# Mutating an antibody against a SAM domain

The target is a SAM domain-containing protein from Eumetazoa.

Target sequence: MASSGSDMSFWIGFFKEAGIPAGDAANYAVTFSDNRITRSMLLDLNKEYLNDMGITILGDVIAILKHSKTVFNQVPE

Starting antibody Fv, numbered sequentially along each chain: VH: EVQLLESGGDLIQPGGSLRLSCAASGVTLSNYALSWVRQAPGKGLEWVSIIILADYILYADSVKGRFTISRDNSKNTLYLQMHSLRAEDTAVYYCAREPSSTQMGVWGKGTTVTVSS VL: DIVMTQSPSFLSASVGDRVTITCRASQGINYYLAWYQQKPGKAPKLLIQATSTLQSGVPSRFSGSGSGTEFTLTISSLQPEDFATYYCQQDSGNSYTFGQGTKVEIK

Structure prediction before any mutation:
Amino acid sequence: MASSGSDMSFWIGFFKEAGIPAGDAANYAVTFSDNRITRSMLLDLNKEYLNDMGITILGDVIAILKHSKTVFNQVPE
Amino acid sequence: EVQLLESGGDLIQPGGSLRLSCAASGVTLSNYALSWVRQAPGKGLEWVSIIILADYILYADSVKGRFTISRDNSKNTLYLQMHSLRAEDTAVYYCAREPSSTQMGVWGKGTTVTVSS
Amino acid sequence: DIVMTQSPSFLSASVGDRVTITCRASQGINYYLAWYQQKPGKAPKLLIQATSTLQSGVPSRFSGSGSGTEFTLTISSLQPEDFATYYCQQDSGNSYTFGQGTKVEIK
């Protein structure tokens, strides 16, 4: 479902666009990849799932969930 | 204990090339965001480049097309390959591991690049 | 690149003074702003991350506030070891730009 390098770059970009600092963006990208999170799952994410993956900083959780809705609703060109 | 050490700074003529190295000890560089930051004599800090994990790379506009950041995780080393050097590239170059919620940031001591006729 | 503008660029103050340094971003950066201190001949030292999170070992007289495009570093009672140059850095978007710096000198 996901390719290795391009999936990681997608997640880093996703977290940076959500406003996550670079160091945490790296950590979160690895975490999403390790847990096999895909773009199709963005509306399924919630606080509990993020917390289960060790993403517990509330501001980051809110930013990720907000950005997930934005990214899911985008029409690809 | 945890240290980053830059090397490869030199005096070089405009148009020349250099490769800077940043060797880490007491910390692994894999799975982190790593950056180069420079400071011209008497001037402020200027971000140069960042690499996040293996291949998410950004450059400051002033160095795009001339500088290349890379890492070799087997050697625990970060690199900055510089080409087409100009006088305005004269600076102390720092490497840094970016901080996160779980890890403190780390800065090297810097290496000096002087570009002069 | 997001431009970060600090004010003032230079500040003369006495020990015990309350010092305020402002940093403005050319576009919104949420709370993703760091403050660094640099003394001559030394690498920068991170003081504050994410606008207001004080780093380990940093004295409590340092504090940060702000959001969006305007941010402030405050030193509540300036000490002799605080004479240094201070930089803000945004850590959001496609660049990681620093402000031009604020040099704090003894009056």

All structures here are computer models, and every effect on binding is predicted from them rather than measured.

## Light-chain Y96R

Can arginine replace Tyr96 in CDR-L3?

Result: Computed binding falls sharply against the reference, the best design so far and for now the starting one. Tyr96 hydrogen-bonds to target Lys16 and rests against Ala22, whereas the arginine candidate cannot be placed reliably. A positive charge beside Lys16 is a plausible cause.

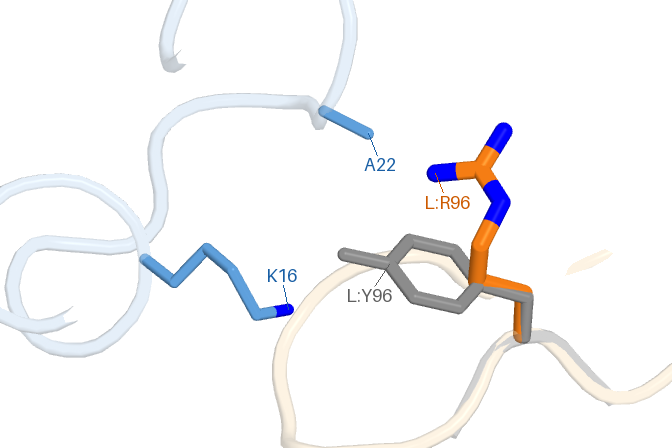
Light-chain Y96R overlaid on the reference pose near Lys16 and Ala22, with the old side chain gray, the new one orange and target residues blue. These views use one predicted model apiece and draw its polar contacts as dashes; the text counts only contacts that most of the models share.

## Heavy-chain T102K

What does lysine do at this CDR-H3 position?

Result: The mutation is predicted to be harmless but no help, so it is not kept. Lysine, like threonine, only grazes target Asn27. Neighboring heavy-chain Gln103 gains a hydrogen bond to Asn27 without evident benefit.

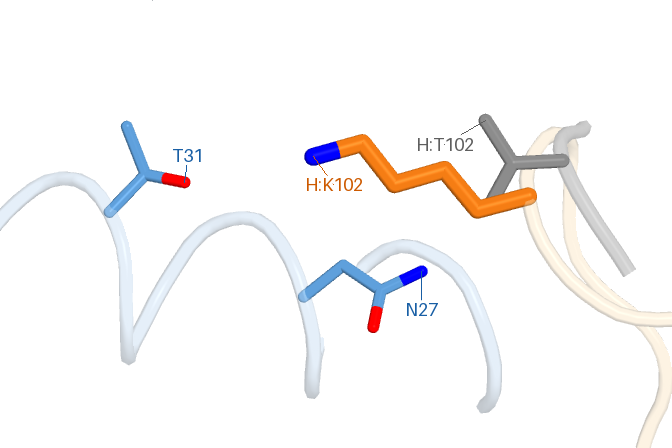
Heavy-chain T102K with target Asn27 and Thr31.

## Heavy-chain S100L

How does leucine compare with Ser100 in CDR-H3?

Result: It is predicted to be very harmful. Serine sits against target Gly23 and Asp24 and hydrogen-bonds to Asn27. With leucine, no dependable arrangement emerges; it cannot make that side-chain bond and is probably too bulky.

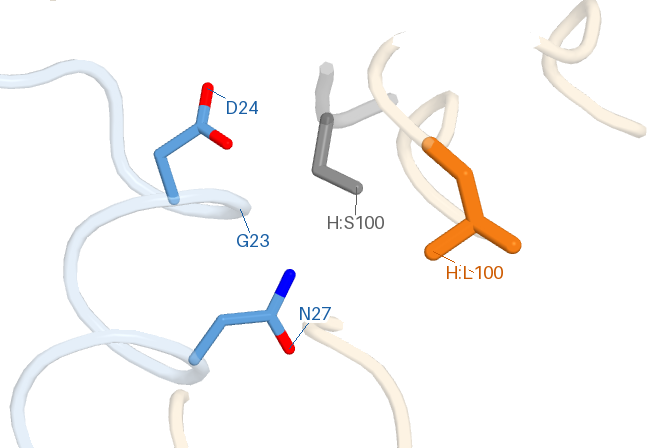
Heavy-chain S100L overlaid on the reference pose near target Gly23, Asp24 and Asn27.

## Light-chain Y31T

What happens when Tyr31 in CDR-L1 becomes threonine?

Result: Computed binding goes down steeply. Tyrosine lies against target Gly59 and hydrogen-bonds to Asp60, while the candidate's placement is uncertain. Threonine also has a hydroxyl, but likely lacks the reach.

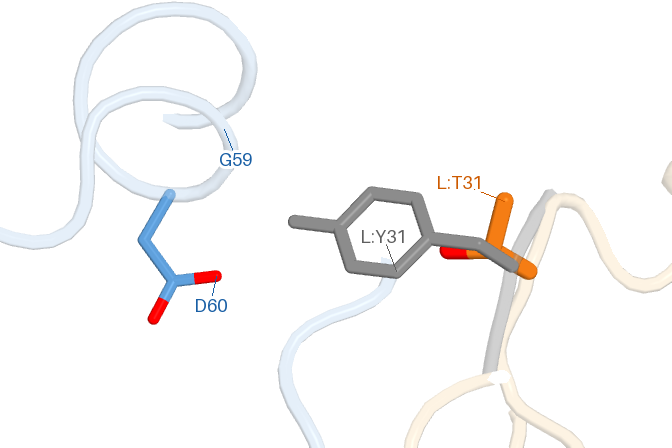
Light-chain Y31T overlaid on the reference pose near target Gly59 and Asp60.

## Light-chain Y32L

And if the next tyrosine in CDR-L1 becomes leucine?

Result: This is predicted to boost binding, and the candidate becomes the reference. Tyr32 touches target Gly19 and Pro21 and hydrogen-bonds to the Gly19 backbone; leucine keeps only the Gly19 packing. Those losses do not explain a gain, though a smaller nonpolar side chain may fit this target loop more easily.

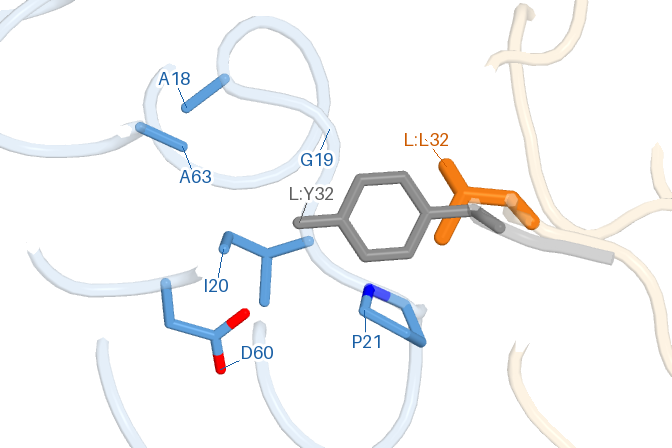
Light-chain Y32L beside target Gly19, Ile20 and Pro21.

## Heavy-chain L53Y

Does tyrosine suit position 53 in CDR-H2?

Result: The swap is predicted to diminish binding. Leu53 nestles among target Met8, Ile12, Ala26 and Val30, a hydrophobic patch on the helices. Tyrosine keeps Met8 and Val30 but loses Ile12 and Ala26, suggesting that its ring fits poorly.

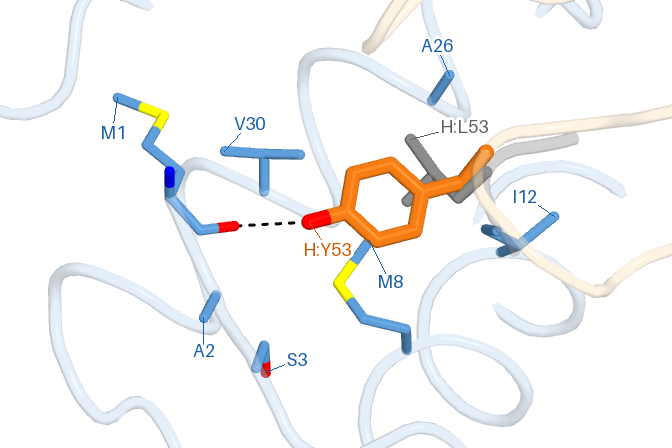
Heavy-chain L53Y with target Met8, Ile12, Ala26 and Val30.

## Heavy-chain L53F

What about phenylalanine at the same position?

Result: Computed binding goes down here too. Phenylalanine retains all of leucine's partners, so the contacts alone do not explain the drop. Since it has no hydroxyl, shape seems a likelier problem than polarity for both rings.

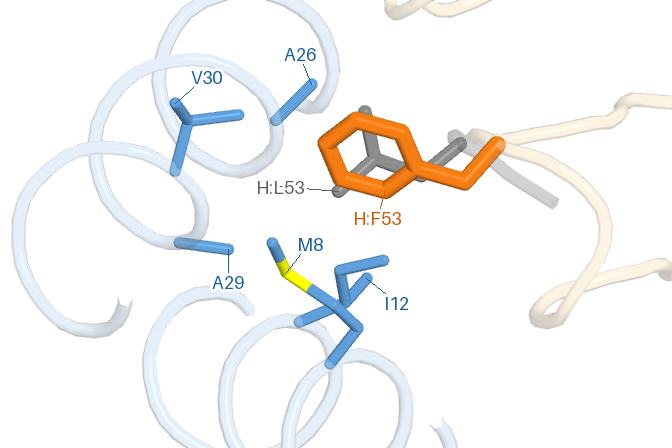
Heavy-chain L53F with target Met8, Ile12, Ala26 and Val30.

## Heavy-chain I52R+S100R

How do arginines fare in CDR-H2 and CDR-H3 together?

Result: The pair is predicted to diminish binding greatly. Ile52 ordinarily meets target Ile12, Ala22 and Ala26, and Ser100 bonds to Asn27, but this candidate yields no trustworthy complex. Charge on a hydrophobic patch and crowding at position 100 are both plausible, and their effects cannot be separated.

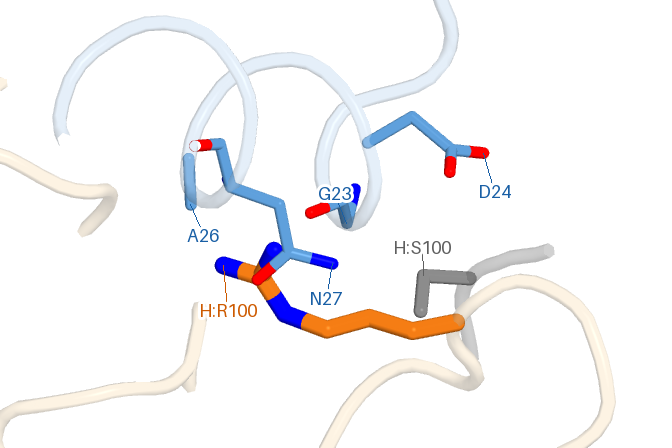
Heavy-chain S100R overlaid on the reference pose near target Gly23, Asp24 and Asn27.

## Heavy-chain Y56R

Can arginine stand in for Tyr56 in CDR-H2?

Result: It is predicted to be harmful. The ring covers target Ile12, Gly13 and Lys16, while arginine holds only Ile12. Heavy-chain Asp55 gains contact with target Met8 and Ser9, and light-chain Asp91 forms a salt bridge with Lys16. These apparently cannot replace a flat ring against the helix.

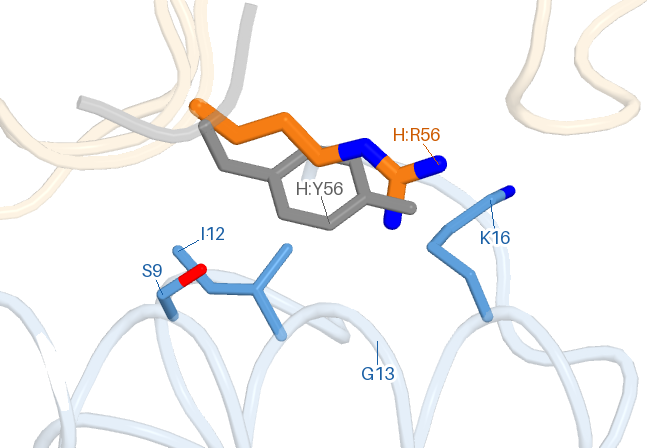
Heavy-chain Y56R with target Ser9, Ile12, Gly13 and Lys16.

## Light-chain L32V

What if the leucine now in CDR-L1 shrinks to valine?

Result: Computed binding is essentially unchanged, and leucine stays. Contact shifts from target Gly19 to Pro21, suggesting that either compact nonpolar residue serves here.

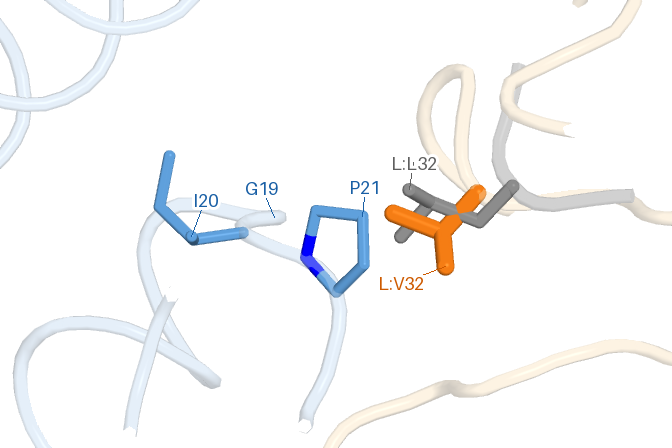
Light-chain L32V with target Gly19, Ile20 and Pro21.

## Heavy-chain L53M+E98Q

What comes of methionine in CDR-H2 with glutamine in CDR-H3?

Result: Together they are predicted to diminish binding. Methionine keeps leucine's hydrophobic partners, and Gln98, like the glutamate, only brushes target Gly23. The contacts give no explanation, and either mutation could be responsible.

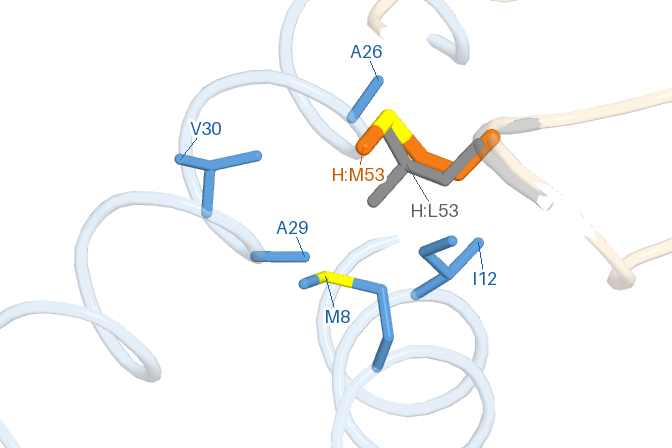
Heavy-chain L53M with target Met8, Ile12, Ala26 and Val30.

## Heavy-chain T102R + light-chain D91E

How does the antibody respond to longer side chains in both CDR3 loops?

Result: Computed binding goes up, and both mutations enter the reference. Where threonine only skims target Asn27, Arg102 lies against it and hydrogen-bonds to the Gly54 backbone. Glu91 gives up aspartate's hydrogen bond to the target Ala22 backbone and makes only faint contact with Pro21.

Arginine's broad hydrogen-bonding tip may offer something that lysine does not. Neither mutation is tested alone, however, so the credit belongs to the pair.

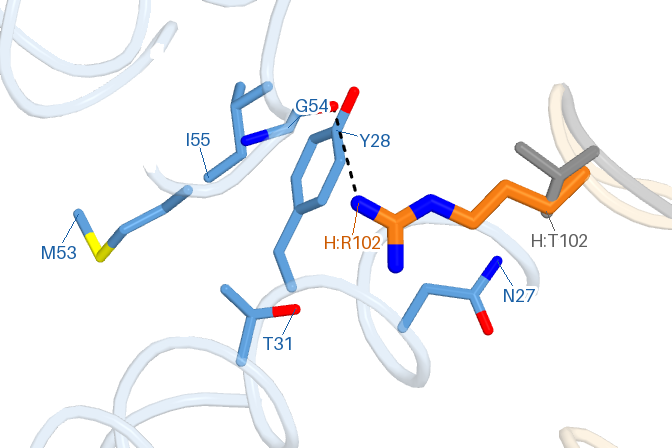
Heavy-chain T102R with target Asn27, Thr31 and Gly54.

## Heavy-chain L58Y

What does tyrosine do in place of Leu58 in CDR-H2?

Result: It is predicted to be very harmful. Both residues hardly reach target Lys16. Elsewhere, heavy-chain Asn31 gains contact with target Val30, while heavy-chain Asp55 loses a hydrogen bond to Ser9. The ring may disturb its own loop, but these changes do not clearly account for so large a drop.

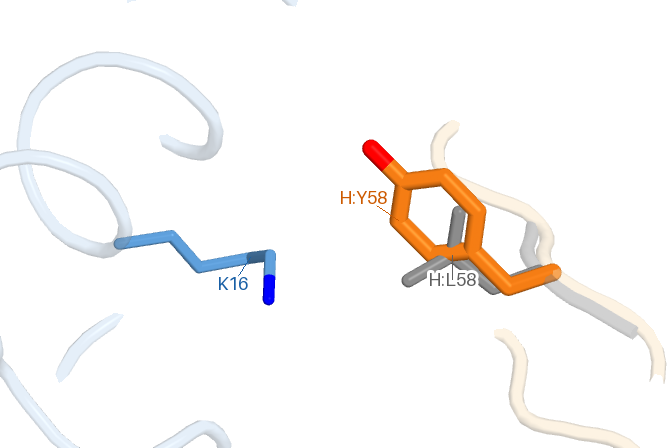
Heavy-chain L58Y with target Lys16.

## Heavy-chain I52V+P99L

What follows from valine in CDR-H2 and leucine in CDR-H3?

Result: Computed binding goes far down. Valine keeps target Ile12 and Ala26 but loses Ala22, while Leu99, like proline, stays at the fringe near Gly23. Heavy-chain Asp55 and Arg102 lose their hydrogen bonds to target Ser9 and Gly54, and Tyr56 leaves Gly13, although light-chain Tyr96 gains packing with Lys16.

Such scattered changes suggest shifted loops. Shortening the isoleucine or removing the rigid proline could be the cause.

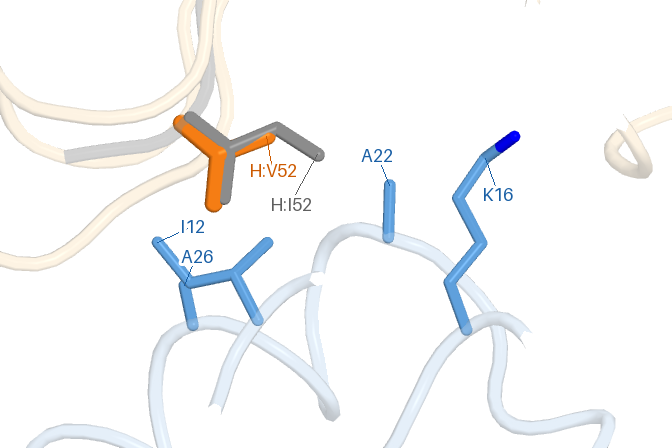
Heavy-chain I52V with target Ile12, Ala22 and Ala26.

## Heavy-chain Y32S

How does serine compare with Tyr32 in CDR-H1?

Result: The mutation is predicted to be helpful and is kept. Neither residue does more than graze target Ala26. Heavy-chain Asn31 gains contact with target Val30, and Arg102 loses its Gly54 bond, bonding to target Thr31 in this model.

Removing the ring may let the loop settle closer. Yet the Val30 contact also appears with L58Y, so it is not a sufficient explanation.

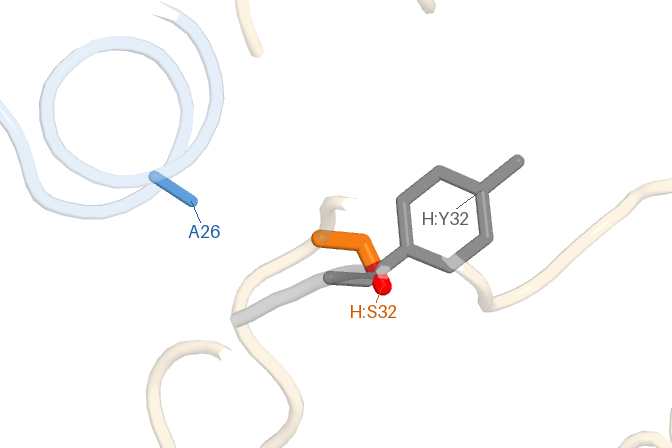
Heavy-chain Y32S with target Ala26.

## The resulting antibody

The best design carries heavy-chain Y32S+T102R and light-chain Y32L+D91E. It is predicted to bind far better than the starting antibody, with moderate confidence in the modelled interface.

Final sequences: VH: EVQLLESGGDLIQPGGSLRLSCAASGVTLSNSALSWVRQAPGKGLEWVSIIILADYILYADSVKGRFTISRDNSKNTLYLQMHSLRAEDTAVYYCAREPSSRQMGVWGKGTTVTVSS VL: DIVMTQSPSFLSASVGDRVTITCRASQGINYLLAWYQQKPGKAPKLLIQATSTLQSGVPSRFSGSGSGTEFTLTISSLQPEDFATYYCQQESGNSYTFGQGTKVEIK

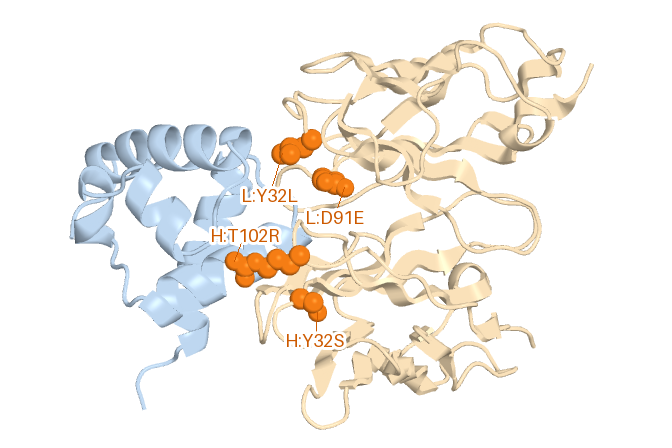
The final complex, with the target pale blue, the antibody pale orange and mutated side chains as orange spheres.

## What this target wants

The predictions favor branched aliphatic side chains, heavy-chain Ile52 and Leu53, over the patch formed by target Met8, Ile12, Ala22, Ala26 and Val30. Around target Lys16 they favor tyrosines, with heavy-chain Tyr56 providing packing and light-chain Tyr96 a hydrogen bond.

Target Asp24 and Asn27 are met by small polar residues, heavy-chain Ser100 and Ser101, though the latter is never varied. Heavy-chain Arg102 reaches along this face and is favored together with light-chain Glu91. At the edges, the models prefer leucine or valine at light-chain 32 and serine at heavy-chain 32. Light-chain Tyr31 is worth keeping on the evidence of the starting design, although it is not among the final model's contacts.

The predictions argue against aromatic rings at heavy-chain 53 and 58, bulk at heavy-chain 100, and arginine in place of the tyrosines beside Lys16. They also discourage the tested paired changes involving heavy-chain Ile52, Glu98 and Pro99, whose individual effects remain unresolved.